A cysteine sits in a short strand among helices rich in aliphatic side chains and arginines, at the site considered here on an AMP-binding enzyme from Micromonospora. The target sequence may represent just one domain of the enzyme, and its partner is a 67-residue minibinder. All structures and binding outcomes described here come from computation, not measurement.

Target sequence: MRSTDPTAPTVTVLGDPGRIAGLARRLSTAWRVRHTASLDHVQPGELVLLVHPVVAAVARTRRALPAGCALAVLVPGDADTATIADVLLAGADVCVRDGSTAILAGHLVACHRRLSRAPSPGVDRDPVPAGARPTAVAR

Starting binder: DIISVELLVLPYNIIIFIYKDGEILGAYKIDKEEIEDEETYTLKLYFVDEDGNTYDLVVEIDVSELN

In silico complex, binder last:
């Protein structure tokens, strides 16, 4: 049992695990990363990552997923913008070029945050920092 | 580090391309129906590079200008 917390962020990876070596290390220990050939156990609220899929597989996966799941796609590092757009229009919520597992992890975190952002009446809204960002530091 | 954003506005969707130093980091798709009642849509991205530097990227879209 990797986590008993039903709200723990979970990503199910379909495709070559060698392409995402170290992803679990880049995500916090609260995340569950599953490597599988099947979508049978994916629950609503979870993320799915397809590694280097053909576009038709993106569409099939979108149709097979429960409502409320996020679909991320990792494409080859030389994919052009037209390919990235095709992947998104086929059903992906986010598309990332292969090349950095740290960047992929950041996009998955952002994708999970978007998925978790259901509004609740009466809950304090996260204040948007006025004039905040960029916080990027060139070193 | 130069972060830039490009929008591709389609009839039912918006695609947000995010670049670092001229290279695509990733792209996001938003259905216009998801944001039609908002004045501004905000996408927040947070990541850590190989040297441990943290980056916060906030993309704001003026929804009124999409049509």
């Amino acid at each position: 049992m990797r986590s008993t917390d039903p709200t723990a962020p979970t990503v199910t990876v379909l495709g070559d695990p060698g392409r995402i070596a170290g992803l679990a290390r880049r995500l916090s220990t609260a995340w569950r990363v599953r490597h599988t050939a099947s979508l049978d156990h994916v629950q609503p609220g979870e993320l799915v990552l397809l590694v280097h899929p053909v576009v038709a597989a993106v569409a099939r996966t979108r149709r097979a997923l429960p409502a409320g799941c996020a679909l991320a796609v990792l494409v080859p590092g030389d994919a052009d913008t037209a390919t990235i757009a095709d992947v998104l229009l086929a059903g992906a919520d986010v598309c990332v070029r292969d090349g950095s597992t740290a960047i992929l992890a950041g996009h998955l975190v952002a994708c999970h945050r978007r998925l978790s952002r259901a509004p609740s009446p009466g809950v304090d809204r996260d204040p948007v920092p006025a004039g905040a960002r960029p916080t990027a530091v060139a070193r | 580090d130069i972060i830039s954003v490009e929008l591709l506005v389609l009839p039912y969707n918006i695609i947000i391309f995010i670049y670092k130093d001229g290279e695509i980091l990733g792209a996001y798709k938003i259905d216009k129906e998801e944001i039609e009642d908002e004045e501004t849509y905000t996408l927040k991205l947070y990541f850590v590079d190989e040297d441990g530097n943290t980056y916060d990227l906030v993309v704001e879209i003026d929804v009124s200008e999409l049509n």

The cysteine is the target's C95, and the binder's third strand runs alongside it, backbone to backbone. Each trial makes one swap in the binder and compares the result with the baseline, the best design up to that point.

## Trial 1: E34->D

The binder's E34, in a loop, forms a salt bridge with the target's R114. With E34->D, predicted binding holds about steady. The shorter aspartate finds no lasting partner, and the binder's K29 also loses its backbone hydrogen bond to R114. Both links appear dispensable, and the baseline stays.

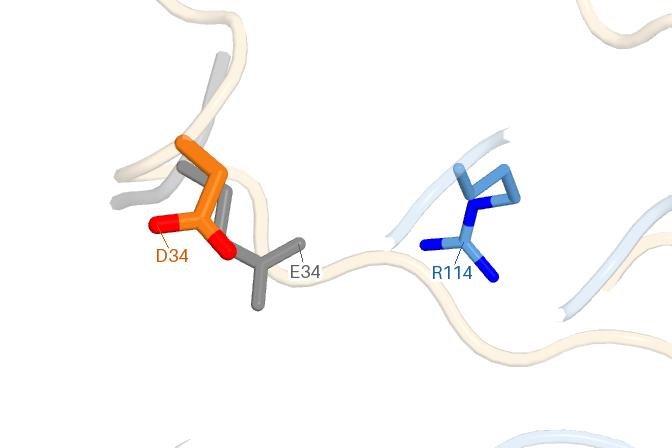
The E34->D swap near R114, with the old side chain in gray, the new one in orange and target residues in blue. Throughout, dashed lines are the polar contacts of just the one model drawn; the text follows the consensus of the predictions, so the two can differ.

## Trial 2: L45->Q

L45, on the binder's fourth strand, grazes the target's H107 and A110. Modelling L45->Q suggests essentially unchanged binding. Glutamine brushes the target's A110 and R114, while the binder's E23 and E34 lose their salt bridges. So loosely engaged a position seems to tolerate a polar group, but the swap is not kept.

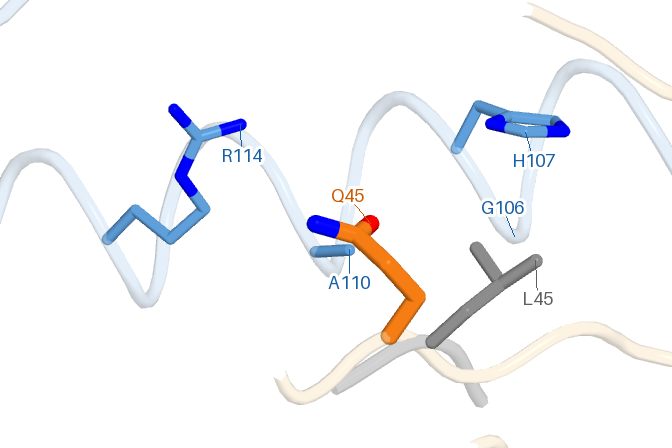
L45->Q with the target's G106, H107, A110 and R114.

## Trial 3: Y46->P

Next along the strand, the binder's Y46 makes only glancing contact with the target's G106. In this binder, Y46->P boosts predicted binding. Proline rests against the target's G106, V109 and R113, and the binder's I24 gains a backbone hydrogen bond to the target's R97, although its L10 and I15 leave the target's L89. A compact ring probably fits where glycine leaves the helix surface open. This design becomes the baseline.

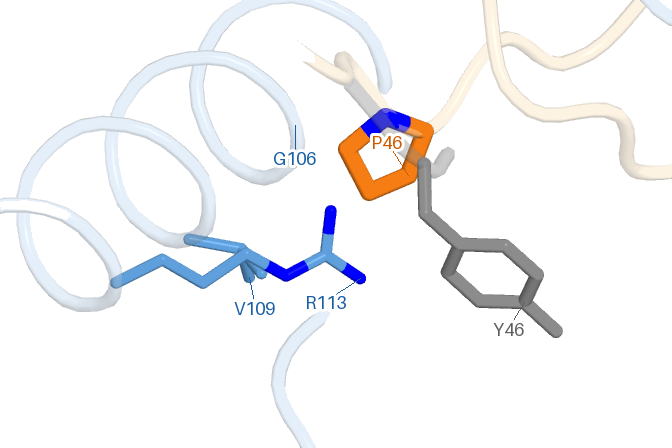
Y46->P with the target's G106, V109 and R113.

## Trial 4: I14->V

I14, on the binder's second strand, has no persistent contact with the target. Swapping in valine is expected to leave an equally good binder. Valine is likewise unengaged, so the missing methyl group probably matters little. The baseline is retained.

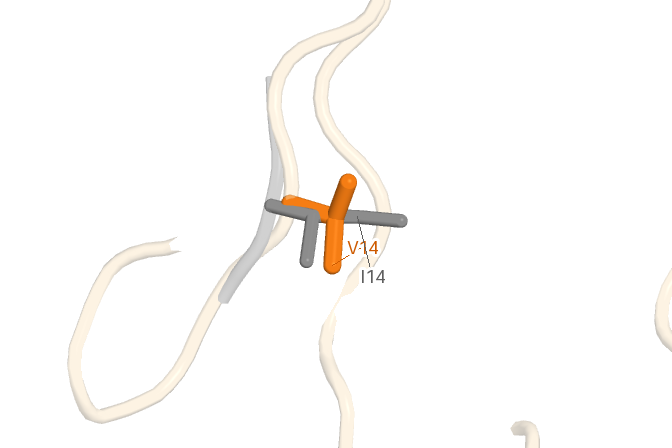
I14->V, with the old binder superimposed on the new pose and no target residue near enough to draw.

## Trial 5: E38->Q

The binder's loop residue E38 lies just within reach of the target's R117. After E38->Q, computed binding stays about level with the baseline. The neutral amide loses that contact and the binder repositions, suggesting that the charge contributes little. Glutamate stays.

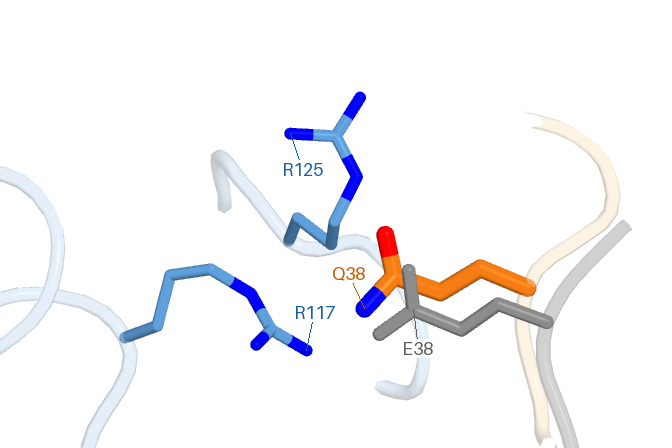
E38->Q with the target's R117 and R125.

## Trial 6: L10->Y

L10, in another binder loop, skims the target's L89. The calculation for L10->Y points to much the same binding. The larger ring settles against L89, and the binder's I15 regains the target's A85 and L89, but the binder's I24 and L25 lose their backbone hydrogen bonds to the target's R97. The gains and losses may cancel, and the swap is set aside.

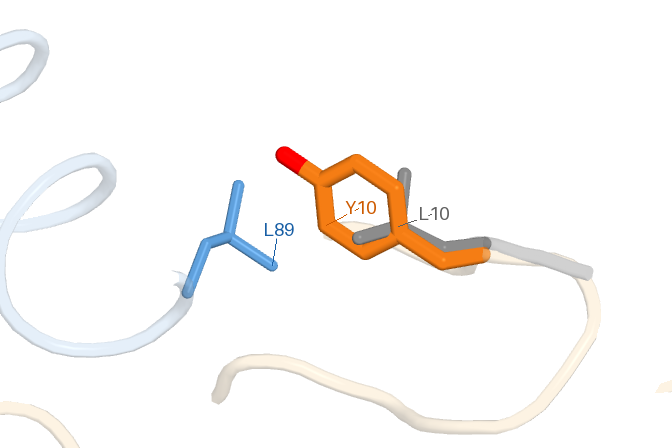
L10->Y with the target's L89.

## Trial 7: K29->V

K29, on the binder's third strand, lies against the target's L88 and hydrogen bonds to its backbone, while its own backbone bonds to the target's D93 and R114. Here K29->V reduces predicted binding. Valine still meets L88 and D93, but the hydrogen bonds disappear, the binder moves, and its backbone links to the target's R97 are lost too. Lysine probably suits this position because it offers a hydrocarbon stem to the leucine and an amine to the backbone carbonyl. It is retained.

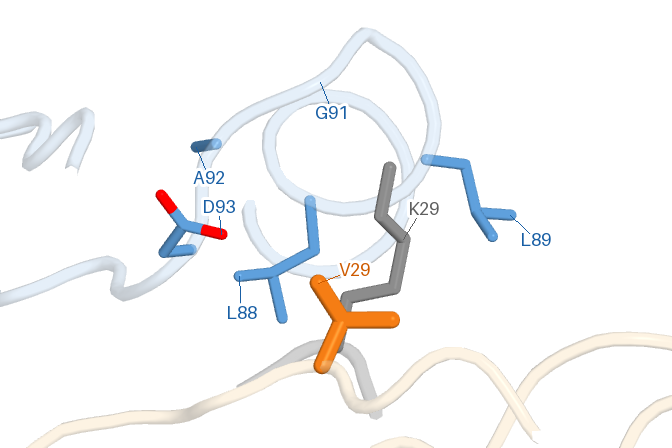
K29->V with the target's L88, L89, G91, A92 and D93.

## Trial 8: E23->K

On the same strand, the binder's E23 forms a salt bridge with the target's R97. Swapping in lysine is predicted to leave a weaker binder. The new side chain only grazes R97. Since the bridge vanishes in trial 2 without evident cost, the likelier problem is the positive charge now placed beside an arginine. The baseline stands.

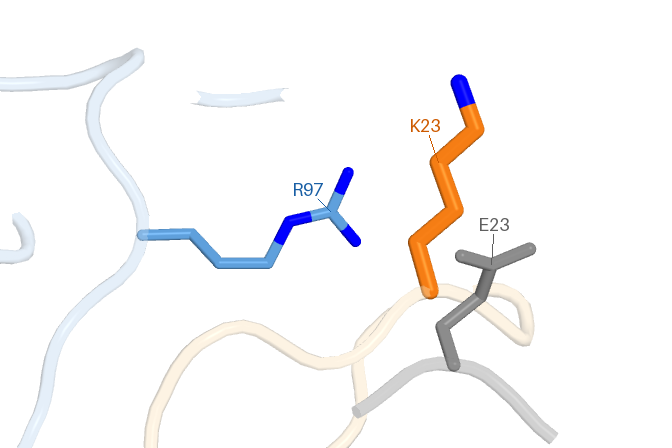
E23->K with the target's R97.

## Trial 9: I24->L

The binder's I24 nestles against the target's T81, I84 and R97, with a backbone hydrogen bond to R97. With I24->L, predicted binding improves over the baseline. Leucine keeps the same partners. Elsewhere, the binder's L10 and I15 return to the target's L89, I15 also reaches the target's A85, and the binder's E23 loses its salt bridge. Moving the branch point outward may let the binder sit more comfortably on this helix, though the contacts at position 24 do not explain the gain. The swap is carried forward.

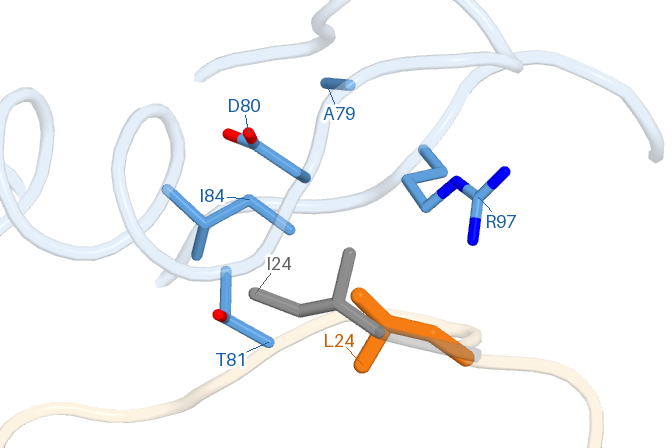
I24->L with the target's A79, D80, T81, I84 and R97.

## Trial 10: A27->L

The binder's A27 pairs with the target's C95 through a backbone hydrogen bond. Modelling A27->L suggests far poorer binding. No reliable arrangement of the complex emerges, so new contacts cannot be assigned. A plausible reading is that leucine crowds the nearby target residues I84 and L88 and holds the two strands apart. Alanine remains.

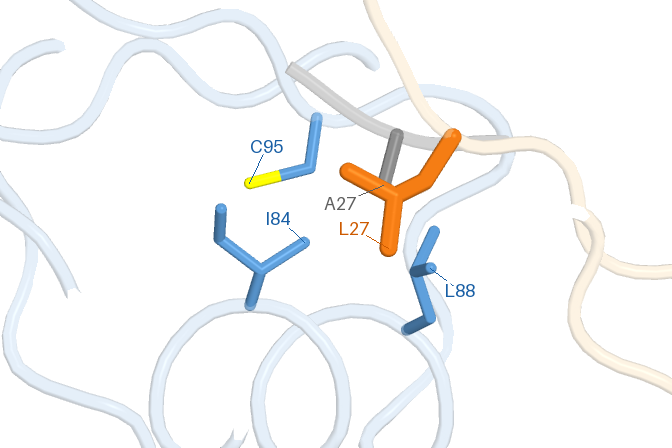
A27->L with the target's I84, L88 and C95.

## Trial 11: V58->A

V58, on the binder's fifth strand, lightly touches P134 near the target's C-terminus. In this binder, V58->A does not appreciably alter predicted binding. Alanine brushes the target's A136 instead, and the binder's F47 leaves the target's I103. The position appears peripheral, and the baseline is unchanged.

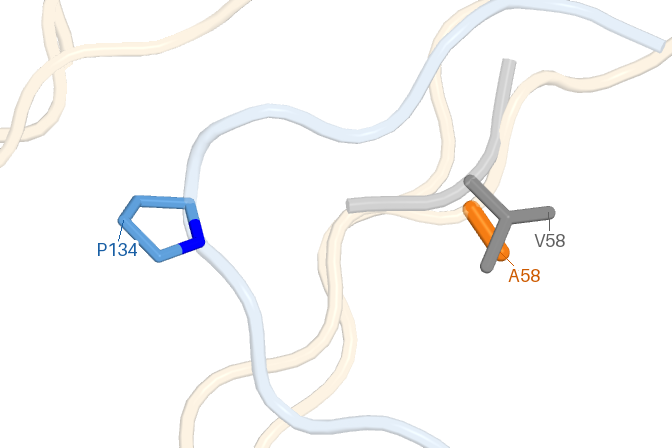
V58->A with the target's P134.

## Trial 12: I30->V

I30, on the binder's third strand, makes marginal contact with the target's R114. Valine in its place is expected to give a comparable binder. The same faint contact persists, so the extra carbon of isoleucine seems to add little. The swap is not adopted.

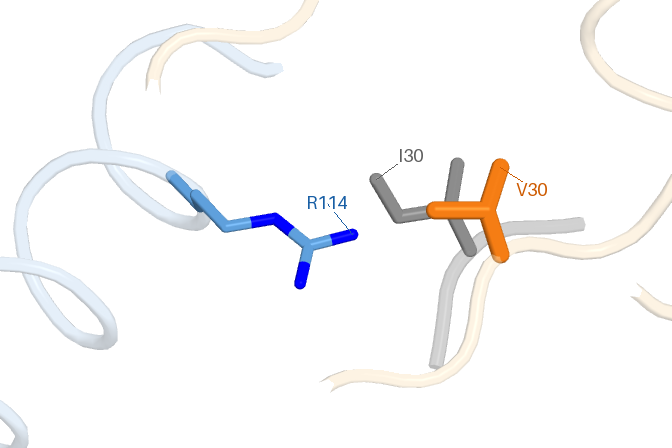
I30->V with the target's R114.

## Trial 13: Y28->P

The binder's Y28 lies against the target's V94, H107 and A110 and hydrogen bonds to the backbone of H107. After Y28->P, computed binding improves over the baseline. Proline only skims the target's D93, V94 and R114, but the binder settles differently. On its fourth strand, F47 meets the target's A102, and V48 and D49 gain backbone hydrogen bonds to the target's R26. Meanwhile the binder's L10 and I15 give up the target's L89, and I15 leaves A85 as well.

Removing the bulky tyrosine may permit this seating, and proline's restricted backbone may stabilize it. This design is the new baseline.

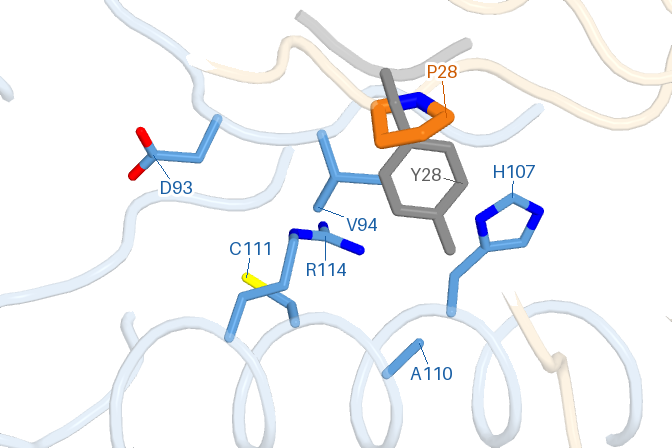
Y28->P with the target's D93, V94, H107, A110, C111 and R114.

## Trial 14: E38->Q

In the current baseline, the binder's E38 makes a full salt bridge with the target's R117. A fresh calculation for E38->Q indicates roughly unchanged binding. The contact disappears and the binder shifts, as in trial 5. Even a formed ion pair seems to count for little here, perhaps because water competes for both partners. The swap is again set aside.

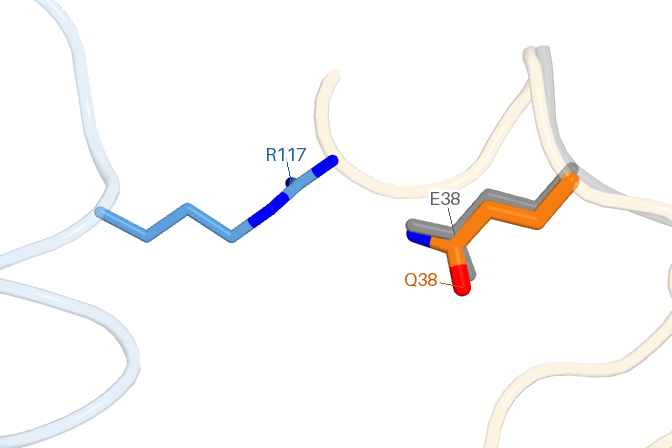
E38->Q near the target's R117, with the old binder superimposed on the new pose.

## Trial 15: I15->R

I15, on the binder's second strand, rests against the target's L88. In this binder, I15->R sharply reduces predicted binding. The complex can no longer be modelled with confidence. Arginine would bring a long, charged side chain to the nonpolar patch formed by the target's L88 and L89, where shedding its water is probably costly. Isoleucine stays.

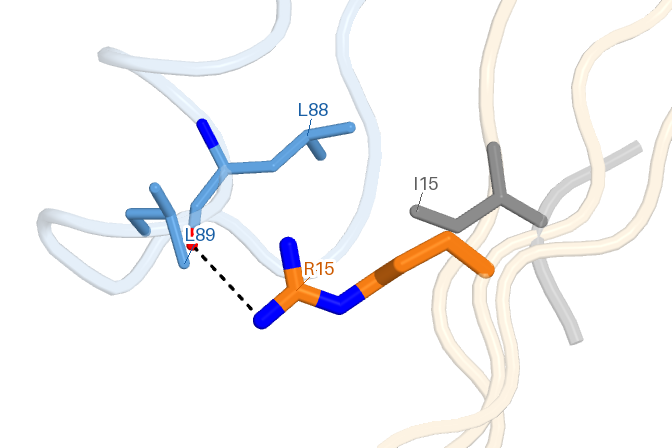
I15->R with the target's L88 and L89.

## Trial 16: S4->Q

S4, on the binder's first strand, has no regular partner on the target. Swapping in glutamine should leave an equally good binder, by prediction. Glutamine is also unengaged. The binder moves and its Y12 picks up the target's R125 and D126, apparently without benefit, so the baseline holds.

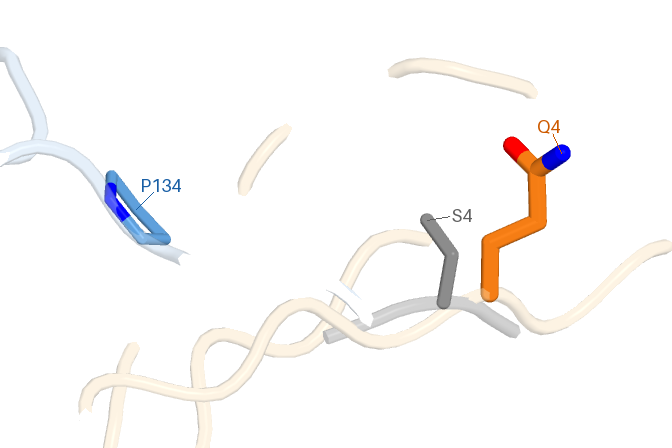
S4->Q with the target's P134.

## Trial 17: D51->N

The binder's D51 occupies a loop and makes no sustained contact with the target. With D51->N, predicted binding is about that of the baseline. The binder's placement changes, but asparagine remains free, suggesting that this charge is unimportant to the interface. The swap is not kept.

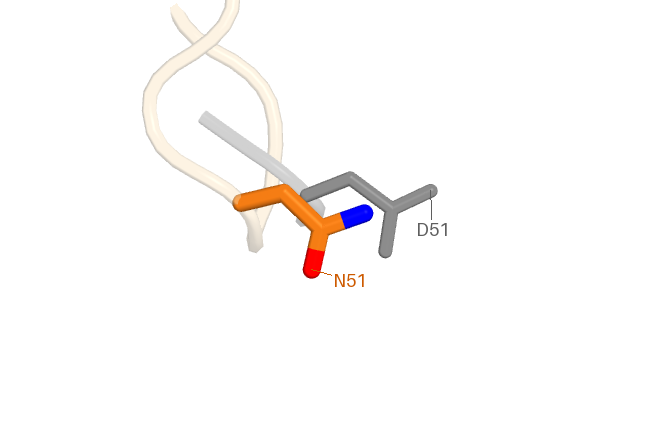
D51->N, with the old binder superimposed on the new pose and no target residue near enough to draw.

## Trial 18: P46->Q

The binder's P46 sits against the target's G106 and V109. Modelling P46->Q suggests poorer binding. Glutamine merely grazes the target's G106 and R113. The binder shifts, its F47 trades the target's A102 for H107, and its V48 and D49 lose their hydrogen bonds to the target's R26. Neither tyrosine nor glutamine engages this surface as proline does, supporting the inference that a compact, rigid side chain fits it. Proline is retained.

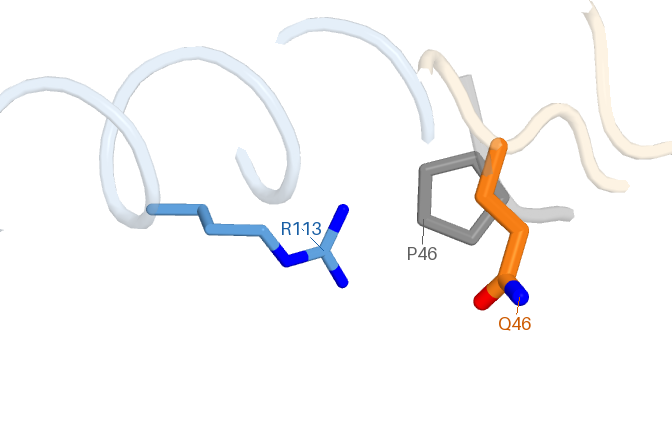
P46->Q with the target's R113.

## Trial 19: T40->Y

T40, on the binder's fourth strand, has no stable contact with the target. Here T40->Y leaves predicted binding essentially unaltered. The aromatic ring finds no lasting partner either, although the binder moves and its L10 meets the target's D126. Added bulk seems of little use at this position, and the baseline stays.

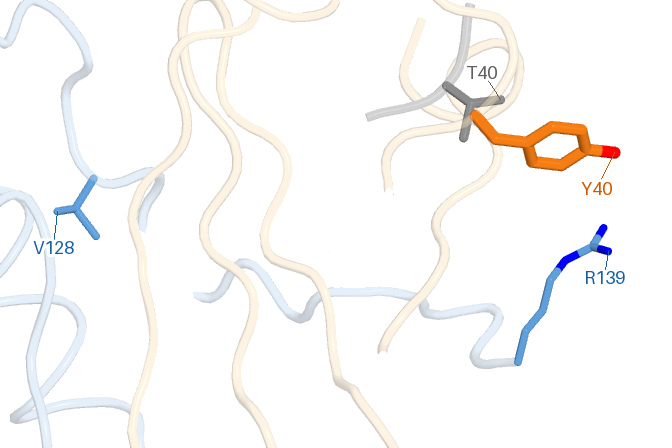
T40->Y with the target's V128 and R139.

## What the target favors

The best design comes from trial 13 and combines Y46->P, I24->L and Y28->P. It is predicted to bind far better than the starting binder, and its interface is modelled with confidence.

Final binder: DIISVELLVLPYNIIIFIYKDGELLGAPKIDKEEIEDEETYTLKLPFVDEDGNTYDLVVEIDVSELN

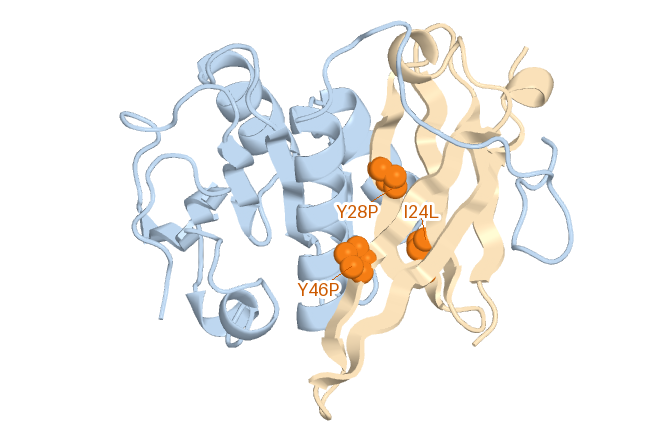
The whole final complex, with the target in pale blue, the binder in pale orange and side chains that differ from the start as orange spheres.

The predictions favor a binder that pairs a strand with the target's own, with the binder's L25, A27 and K29 bonding to the backbones of the target's R97, C95 and D93. Along that binder strand, they favor a small residue at 27, proline over tyrosine at 28, and lysine at 29, whose side chain both covers the target's L88 and bonds to its backbone.

On one flank, the target's T81, I84 and L88 are met by the binder's nonpolar I15, F17 and L24, with leucine preferred to isoleucine at 24. On the other, the binder's P46 fits against the target's G106 and V109. The binder's F47, V48 and D49 extend the interface to the target's A102 and R26, although none is varied directly.

The predictions disfavor bulk at binder position 27, arginine at 15, a short nonpolar residue at 29, a positive charge at 23, and tyrosine or glutamine at 46. Loop salt bridges to the target's R114 and R117, and contacts near its C-terminus, appear to matter much less than a closely paired strand with well-fitted side chains on either side.